# Side-chain changes in a minibinder against a Leptospira four helix bundle protein

The target is a four helix bundle protein from Leptospira.

Target sequence: MVSFKKIEDFDVFKRAYDLSLKIHKFSLSLPKFEQSDLANQLRRSSKSVCSNFAEGFAKQNFSVKEFRKYLIIALGSSDESMLWLRYCKDLGYLSESESDEWTEEYLQVSKMLARLAKLQDSKFLRQTVNRQY

Starting binder sequence: MLTFEELKKIIGSPSKFDLLNSLVTILNNNPDVSDEKEEQILEAFAEYLDTGDDEELIEELKEIFKQ

Backbone model:
Amino acid sequence: MVSFKKIEDFDVFKRAYDLSLKIHKFSLSLPKFEQSDLANQLRRSSKSVCSNFAEGFAKQNFSVKEFRKYLIIALGSSDESMLWLRYCKDLGYLSESESDEWTEEYLQVSKMLARLAKLQDSKFLRQTVNRQY
Amino acid sequence: MLTFEELKKIIGSPSKFDLLNSLVTILNNNPDVSDEKEEQILEAFAEYLDTGDDEELIEELKEIFKQ
Repeated sequence: MVSFKKIEDFDVFKRAYDLSLKIHKFSLSLPKFEQSDLANQLRRSSKSVCSNFAEGFAKQNFSVKEFRKYLIIALGSSDESMLWLRYCKDLGYLSESESDEWTEEYLQVSKMLARLAKLQDSKFLRQTVNRQY
Repeated sequence: MLTFEELKKIIGSPSKFDLLNSLVTILNNNPDVSDEKEEQILEAFAEYLDTGDDEELIEELKEIFKQ
């Protein structure tokens, strides 16, 4: 019997979600003037990985193209989050060890999202390999 | 080390969801696979998701893992 599948059963979603919670808690420790700036940007981008994945997941049964589109947007949000983590480290808000740990996790999330996006378009992969000029 | 048998087991996945999740997780757990081999694996499975042709996928995976 086919059972109901939930988005949180997807490994990349679980990893991105857990990371967004850690980032949310960390961001509250930033100075007050950063709460409307760097902290806000980091919270938004880290949660956007999850929200864009969820939007793509909801559309997967209607359009492979839409699923792929939202996976690519989620990938971009993952890369953006790594940039904000670097700012947090370089400004002294985040230790080098925690920055390295969370950045490595986002690198894994980004690789998983890229693989998922590639899997949504077999014709794109073949056209890319064969396309010259 | 990633093996042909591990990837072959994914063909038996009960759904597209399980196939996608399993494949991406296996590749993530095997970072020593070369970029070229990973791309070949992804292309083979992307085609399989389109065709549903188990035999074609098995043959492609065998070629990728050729001794």

All structures here are modeled, so every effect on binding is a prediction rather than a measurement.

## The faces of binder helices 2 and 3

Trial 1. Against the starting design, which is the first template, L20P with L42Y is predicted to give a far poorer binder. Binder L20 in helix 2 rests on target L116 and L119, and binder L42 in helix 3 on target R115, K118 and L119. The variant cannot be placed reliably. Proline may disrupt the helix and tyrosine may be too bulky, but their effects cannot be separated.

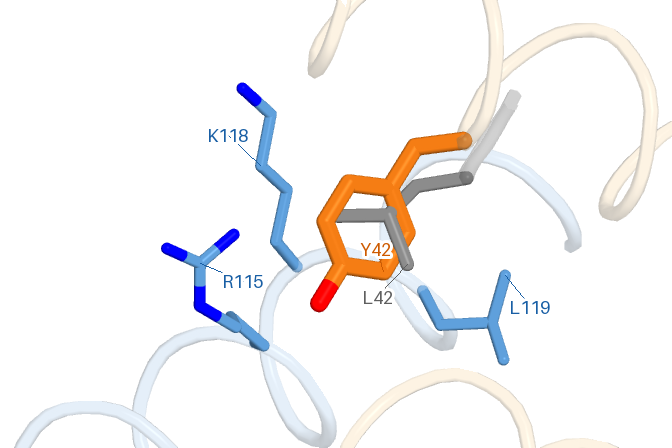
L42Y beside target R115, K118 and L119, with the old side chain gray, the new one orange and target residues blue. Here and below, any dashes link polar atoms that lie close in one sampled model; the text counts only contacts that most of the models share.

Trial 2. The E39F and A46D substitutions sharply reduce predicted affinity. In the template, E39 forms a salt bridge with target K118, and A46 sits against target L119 and S122. No dependable binding mode emerges for the variant. Plausible causes are an aromatic ring replacing a charge partner and a carboxylate pressed against a leucine.

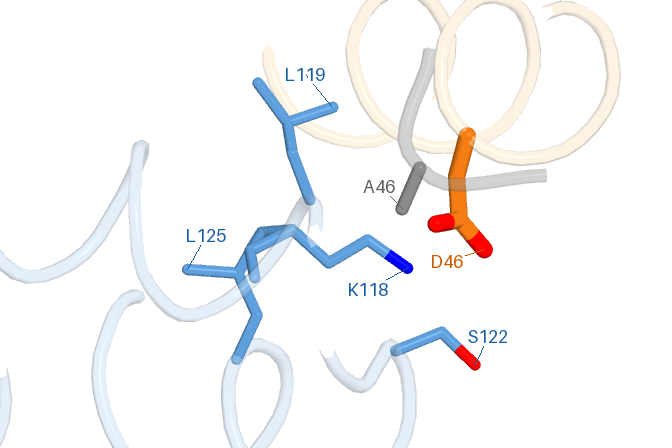
A46D beside target K118, L119, S122 and L125.

Trial 3. With N28Q and E38Q in place, the binder is predicted to underperform the template by a wide margin. Binder Q28 keeps the asparagine's contacts with target Q108 and M112 and adds a hydrogen bond to target R115. Binder Q38 trades packing and a salt bridge with that arginine for a hydrogen bond. These modest shifts do not explain so large a loss.

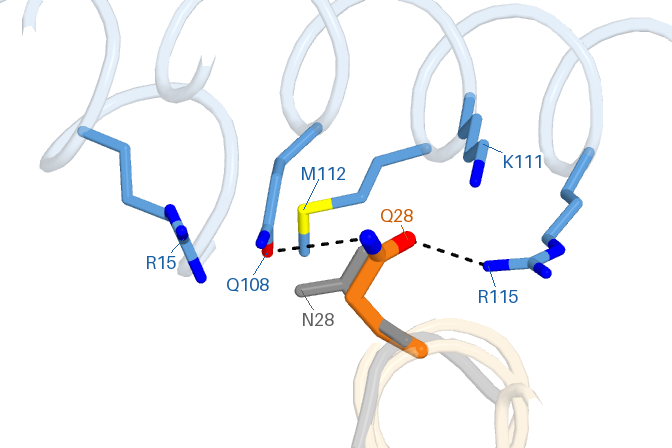
N28Q among target R15, Q108, K111, M112 and R115.

Trial 4. The D18Q and T25N variant is predicted to bind worse. Binder position 18 has no lasting contact either way, and N25 keeps the threonine's hydrogen bond to target D11. Binder N21 gains a hydrogen bond to that aspartate, but V24 loses target R115 and A46 loses target S122. The lost packing may outweigh the polar gain.

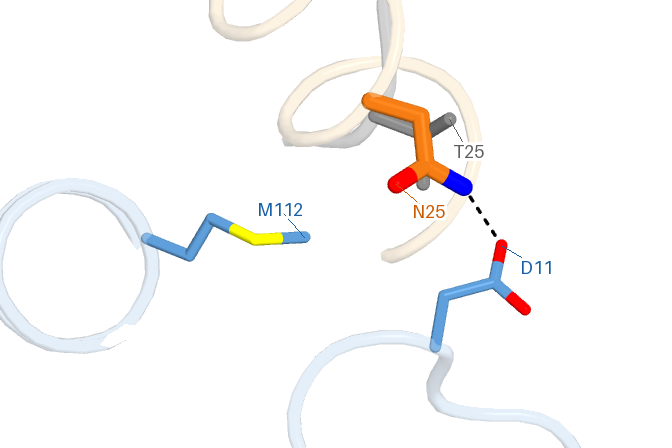
T25N beside target D11 and M112.

Trial 5. The computed outcome of E38D is an improvement, and this variant becomes the template. Aspartate keeps the salt bridge with target R115 but, one methylene shorter, no longer lies against it. A shorter side chain may fit more easily beside this arginine.

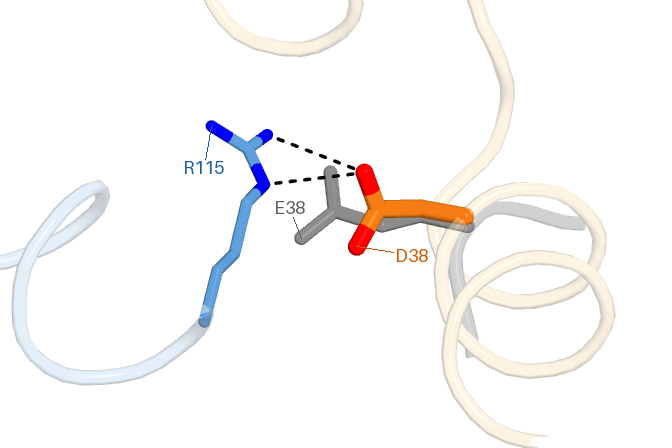
E38D beside target R115.

Trial 6. Against the template, K16R with E43Q is predicted to give a better binder, and both mutations carry forward. Binder K16 only grazes target V64 and Q120, whereas R16 hydrogen bonds to target Q120. Binder position 43 shifts its faint contact from target L125 to K123 and F124, and binder T25 loses packing against target D11. Arginine's reach and hydrogen bond donors may help, though neither mutation is tested alone.

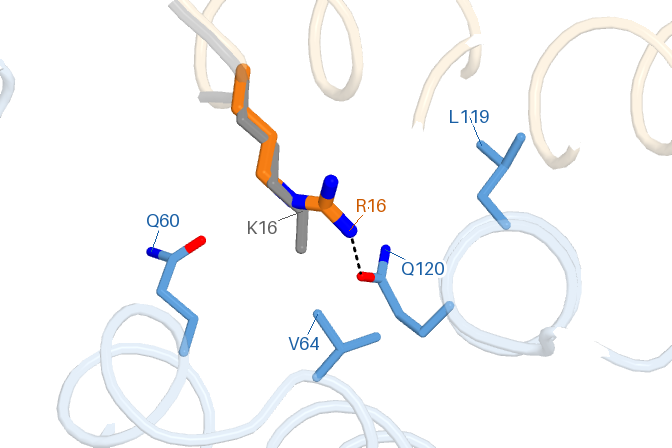
K16R near target Q60, V64, L119 and Q120.

## Along the target helix from Q108 to S122

Trial 7. The L42W substitution greatly reduces predicted affinity. The template's leucine nestles against target R115 and L119, while the tryptophan variant has no trustworthy placement. The large, rigid indole probably needs more room than this site offers, which would also fit the tyrosine in trial 1.

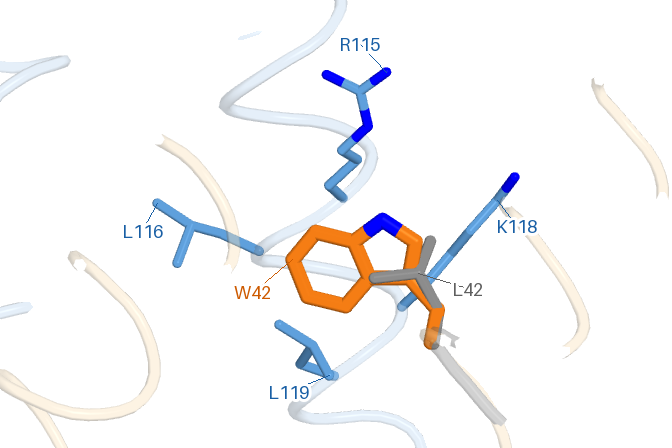
L42W, laid onto the earlier design's pose, beside target R115, L116, K118 and L119.

Trial 8. With P14I and A46K in place, the binder is predicted to fall far below the template. Binder position 14, in a loop, makes no persistent contact before or after. Binder A46 touches target L119, whereas K46 lies against target D121 and S122. Together with trial 2, this suggests that position 46 suits a small, uncharged residue, though both trials include a second mutation.

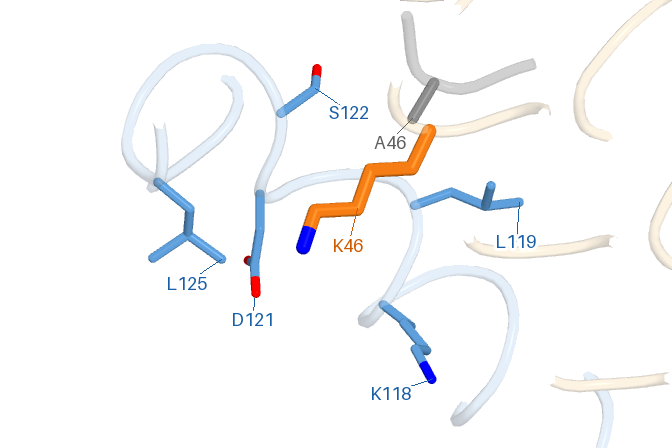
A46K among target K118, L119, D121, S122 and L125.

Trial 9. The N28G variant is predicted to bind worse. In this template N28 leans on target M112, while glycine only brushes target R115. Binder L20 picks up target F10, but V24 loses target R115. Removing the side chain probably costs packing, and glycine may also loosen helix 2.

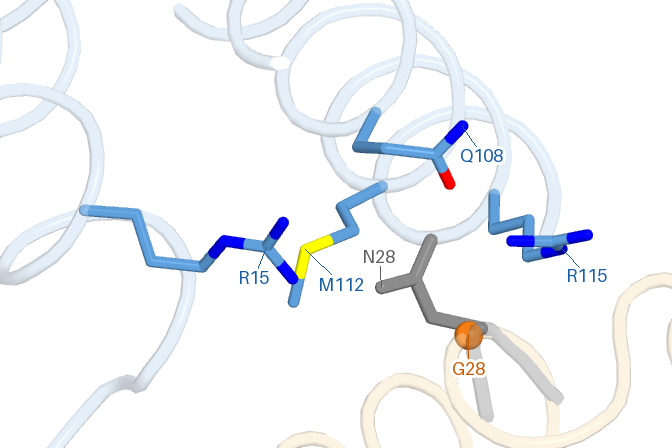
N28G near target R15, Q108, M112 and R115.

Trial 10. For N28R, the computed outcome is a loss in binding. Arginine retains contact with target M112 but also presses against target R15, bringing like charges together. Binder V24 loses target R115, and T25 loses its hydrogen bond to target D11. Repulsion and extra length may both contribute.

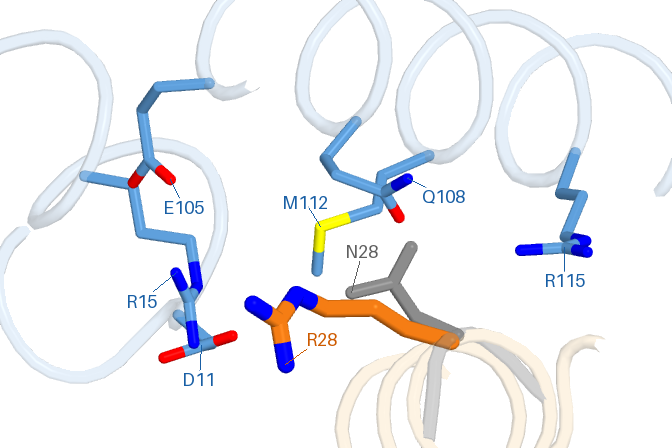
N28R among target D11, R15, Q108, M112 and R115.

## Around target F10, L119 and the polar rim

Trial 11. Against the template, F17N with E39D is predicted to give a better binder, and both mutations are kept. Binder F17 spreads over target K5, D9, F10 and F57, while N17 keeps target F10 and hydrogen bonds to target Q60. Binder E39 has no stable contact in this template, but D39 forms a salt bridge with target K118. Binder L20 gains target F10, and D18 exchanges a salt bridge with target K5 for a position near the like-charged target D9. The new contacts seem to outweigh these costs, but neither mutation can take the credit alone.

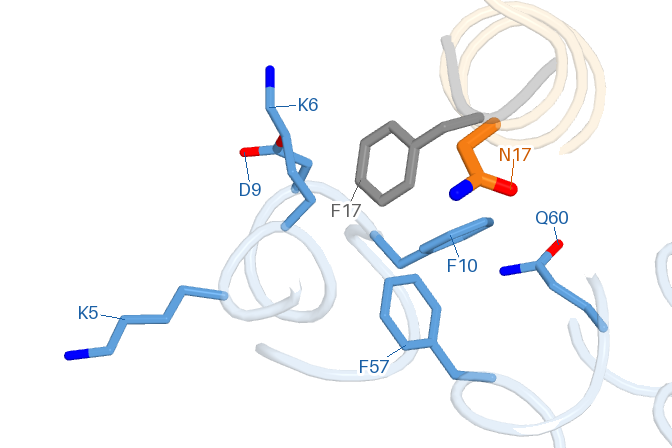
F17N among target K5, D9, F10, F57 and Q60.

Trial 12. The L23I substitution is about neutral for predicted affinity, and the template keeps leucine. Both isomers rest on target L119, so this hydrophobic contact appears to tolerate different branching.

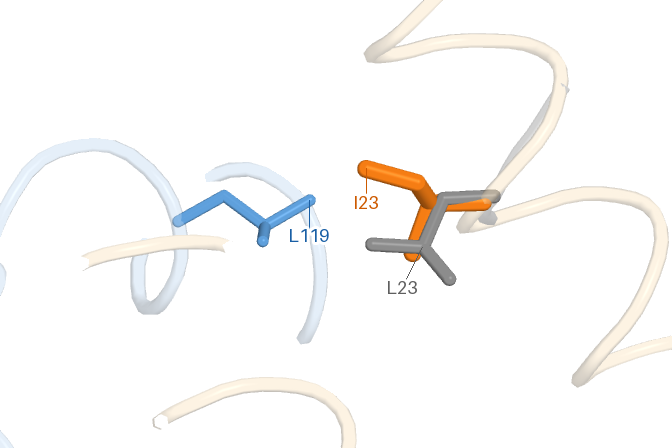
L23I beside target L119.

Trial 13. With D38G in place, the binder is predicted to roughly match the template, which keeps D38. Glycine gives up the salt bridge with target R115 and makes no steady contact in its place. The bridge therefore seems dispensable, and the gain in trial 5 may come from removing glutamate's longer side chain.

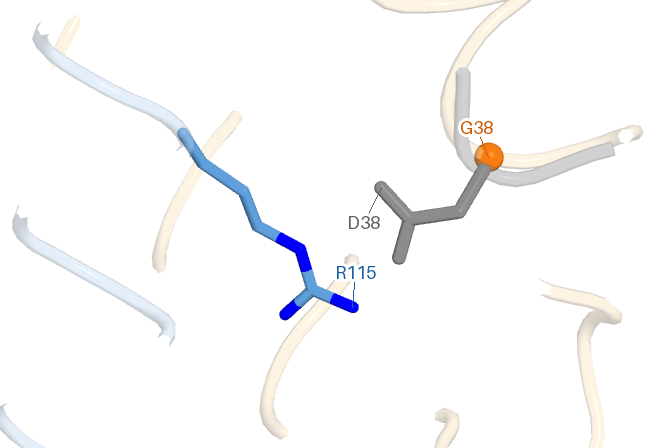
D38G beside target R115.

Trial 14. The D50Q variant is expected to bind about as well and is not adopted. A hydrogen bond to target S122 gives way to packing against the same serine, and binder E47 loses its salt bridge with target R126. Neither polar link appears decisive.

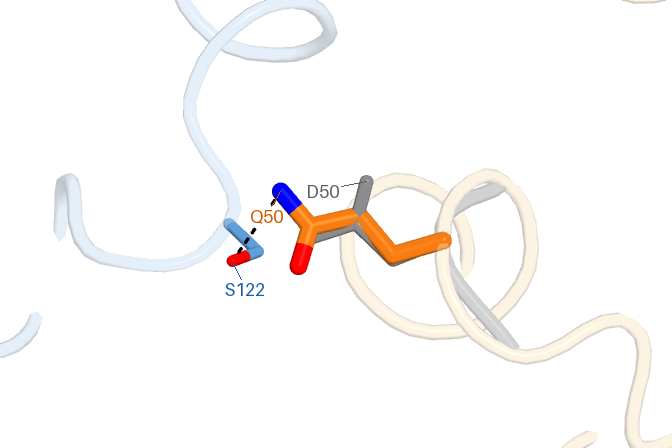
D50Q beside target S122.

Trial 15. The computed outcome of L20S with L42N is a large loss. Binder L20 fits against target F10, L116 and L119, whereas serine scarcely reaches the target. Binder N42 still touches target L119 and hydrogen bonds to the backbone of target R115, but lacks the leucine's packing against target R115 and K118. Small polar residues probably leave this nonpolar surface poorly covered.

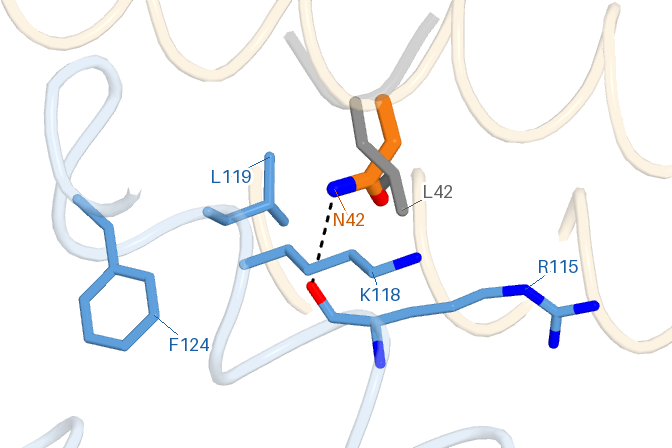
L42N beside target R115, K118, L119 and F124.

Trial 16. Against the template, D38E with E47R is predicted to give a poorer binder. Binder E38 keeps the salt bridge and again lies along target R115. Binder R47 forfeits the bridge to target R126 and merely skims target L125 and Q127, while binder Q43 and A46 lose their packing. Reversing trial 5 probably contributes, and a positive charge near target R126 may add to the loss.

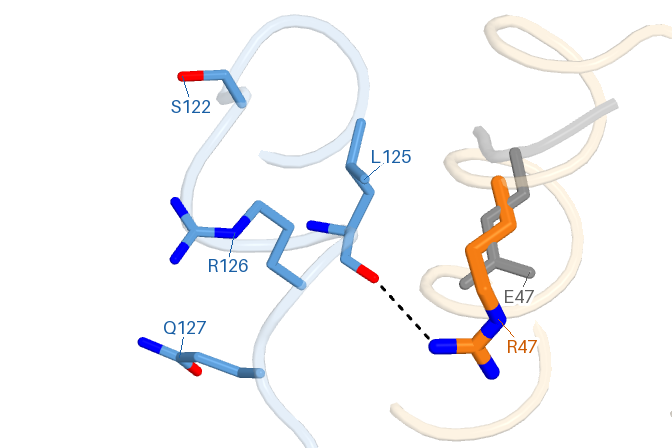
E47R near target S122, L125, R126 and Q127.

Trial 17. The L20Q and V24A substitutions reduce predicted affinity. Binder Q20 keeps target L119 and hydrogen bonds to target Q120, but loses target F10 and L116. Binder V24 spans target M112, R115 and L116, of which alanine reaches only the last. The new hydrogen bond apparently cannot replace the hydrophobic contact.

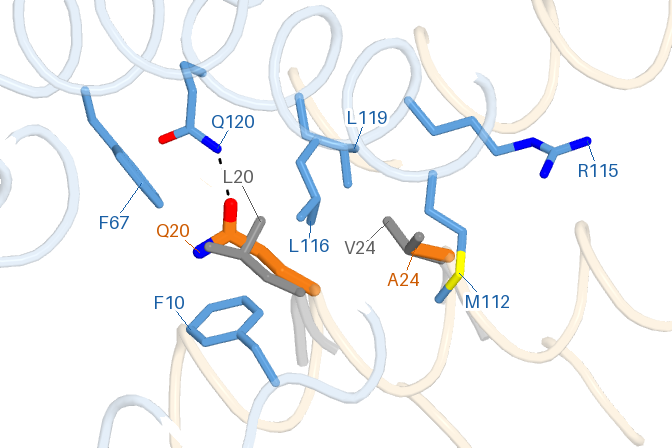
L20Q and V24A among target F10, M112, R115, L116, L119 and Q120.

Trial 18. With D39N in place, the binder is predicted to perform much like the template, which keeps D39. The salt bridge with target K118 becomes a hydrogen bond, suggesting that a short polar partner for this lysine is enough.

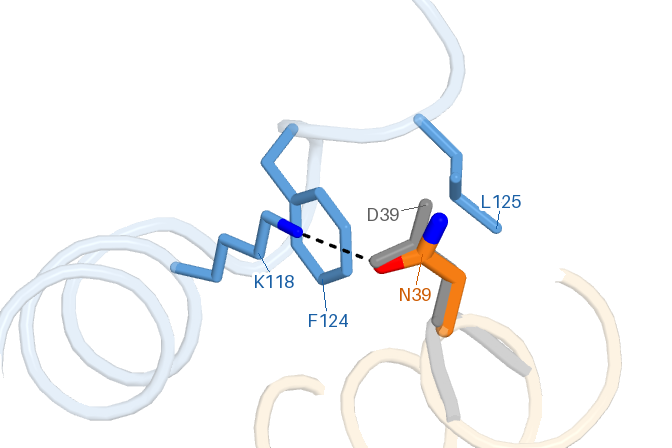
D39N near target K118, F124 and L125.

Trial 19. The L20R variant is predicted to bind worse. Arginine lies against target L119 and Q120, leaving the leucine's contacts with target F10 and L116, and binder R16 loses its hydrogen bond to target Q120. This single mutation supports what the paired changes at position 20 suggest: the site prefers a nonpolar side chain that fills it and suits a helix.

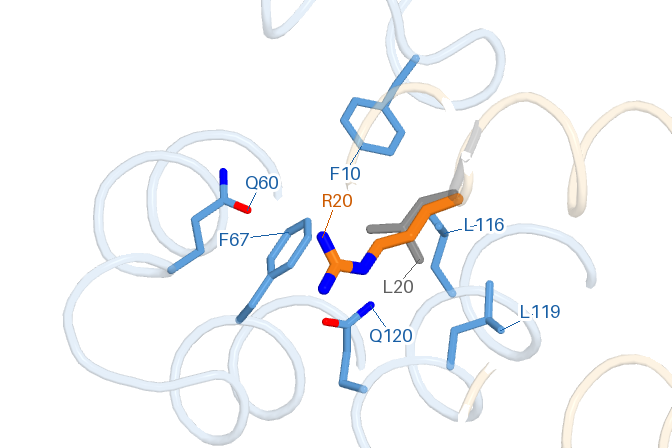
L20R among target F10, L116, L119 and Q120.

## The whole interface

The best design is the template from trial 11. It carries K16R, F17N, E38D, E39D and E43Q, is predicted to bind far better than the start, and has a confidently modeled interface.

Final binder sequence: MLTFEELKKIIGSPSRNDLLNSLVTILNNNPDVSDEKDDQILQAFAEYLDTGDDEELIEELKEIFKQ

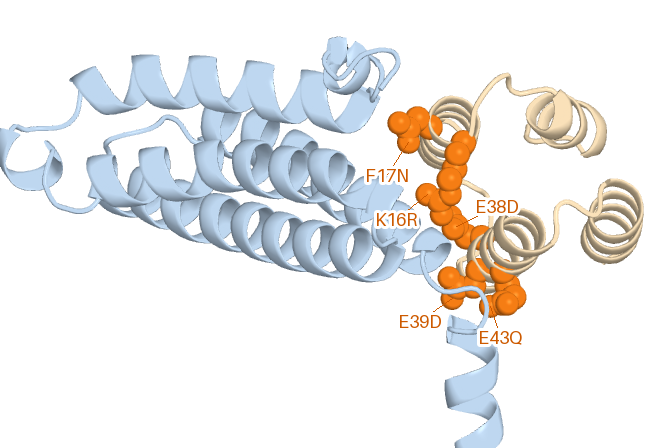
The final complex, with the target pale blue, the binder pale orange and side chains that differ from the start as orange spheres.

The predictions favor a closely fitted aliphatic center. Binder L20 covers target F10, L116 and L119, V24 covers target M112, R115 and L116, and L42 covers target R115, K118 and L119. Around target L119, binder position 23 accepts leucine or isoleucine, and position 46 appears to suit alanine.

At the rim, they favor mostly short polar residues: binder N28 facing target Q108 and M112, aspartate or glycine at 38 near target R115, and aspartate or asparagine at 39 facing target K118. Binder R16, N17 and Q43 hydrogen bond to target Q120, Q60 and the L125 backbone, respectively, though each is supported only as part of a pair of mutations. Binder N21, which bonds to the target backbone at D9 and D11, is never varied.

The predictions disfavor arginine at binder position 20, tryptophan at 42, glycine or arginine at 28, and glutamate at 38. Less directly, paired mutations argue against proline or polar residues at 20, tyrosine or asparagine at 42, a charge at 46 and arginine at 47. In these models, several rim salt bridges can be given up at little cost, while designs that trade central packing for a hydrogen bond fare worse.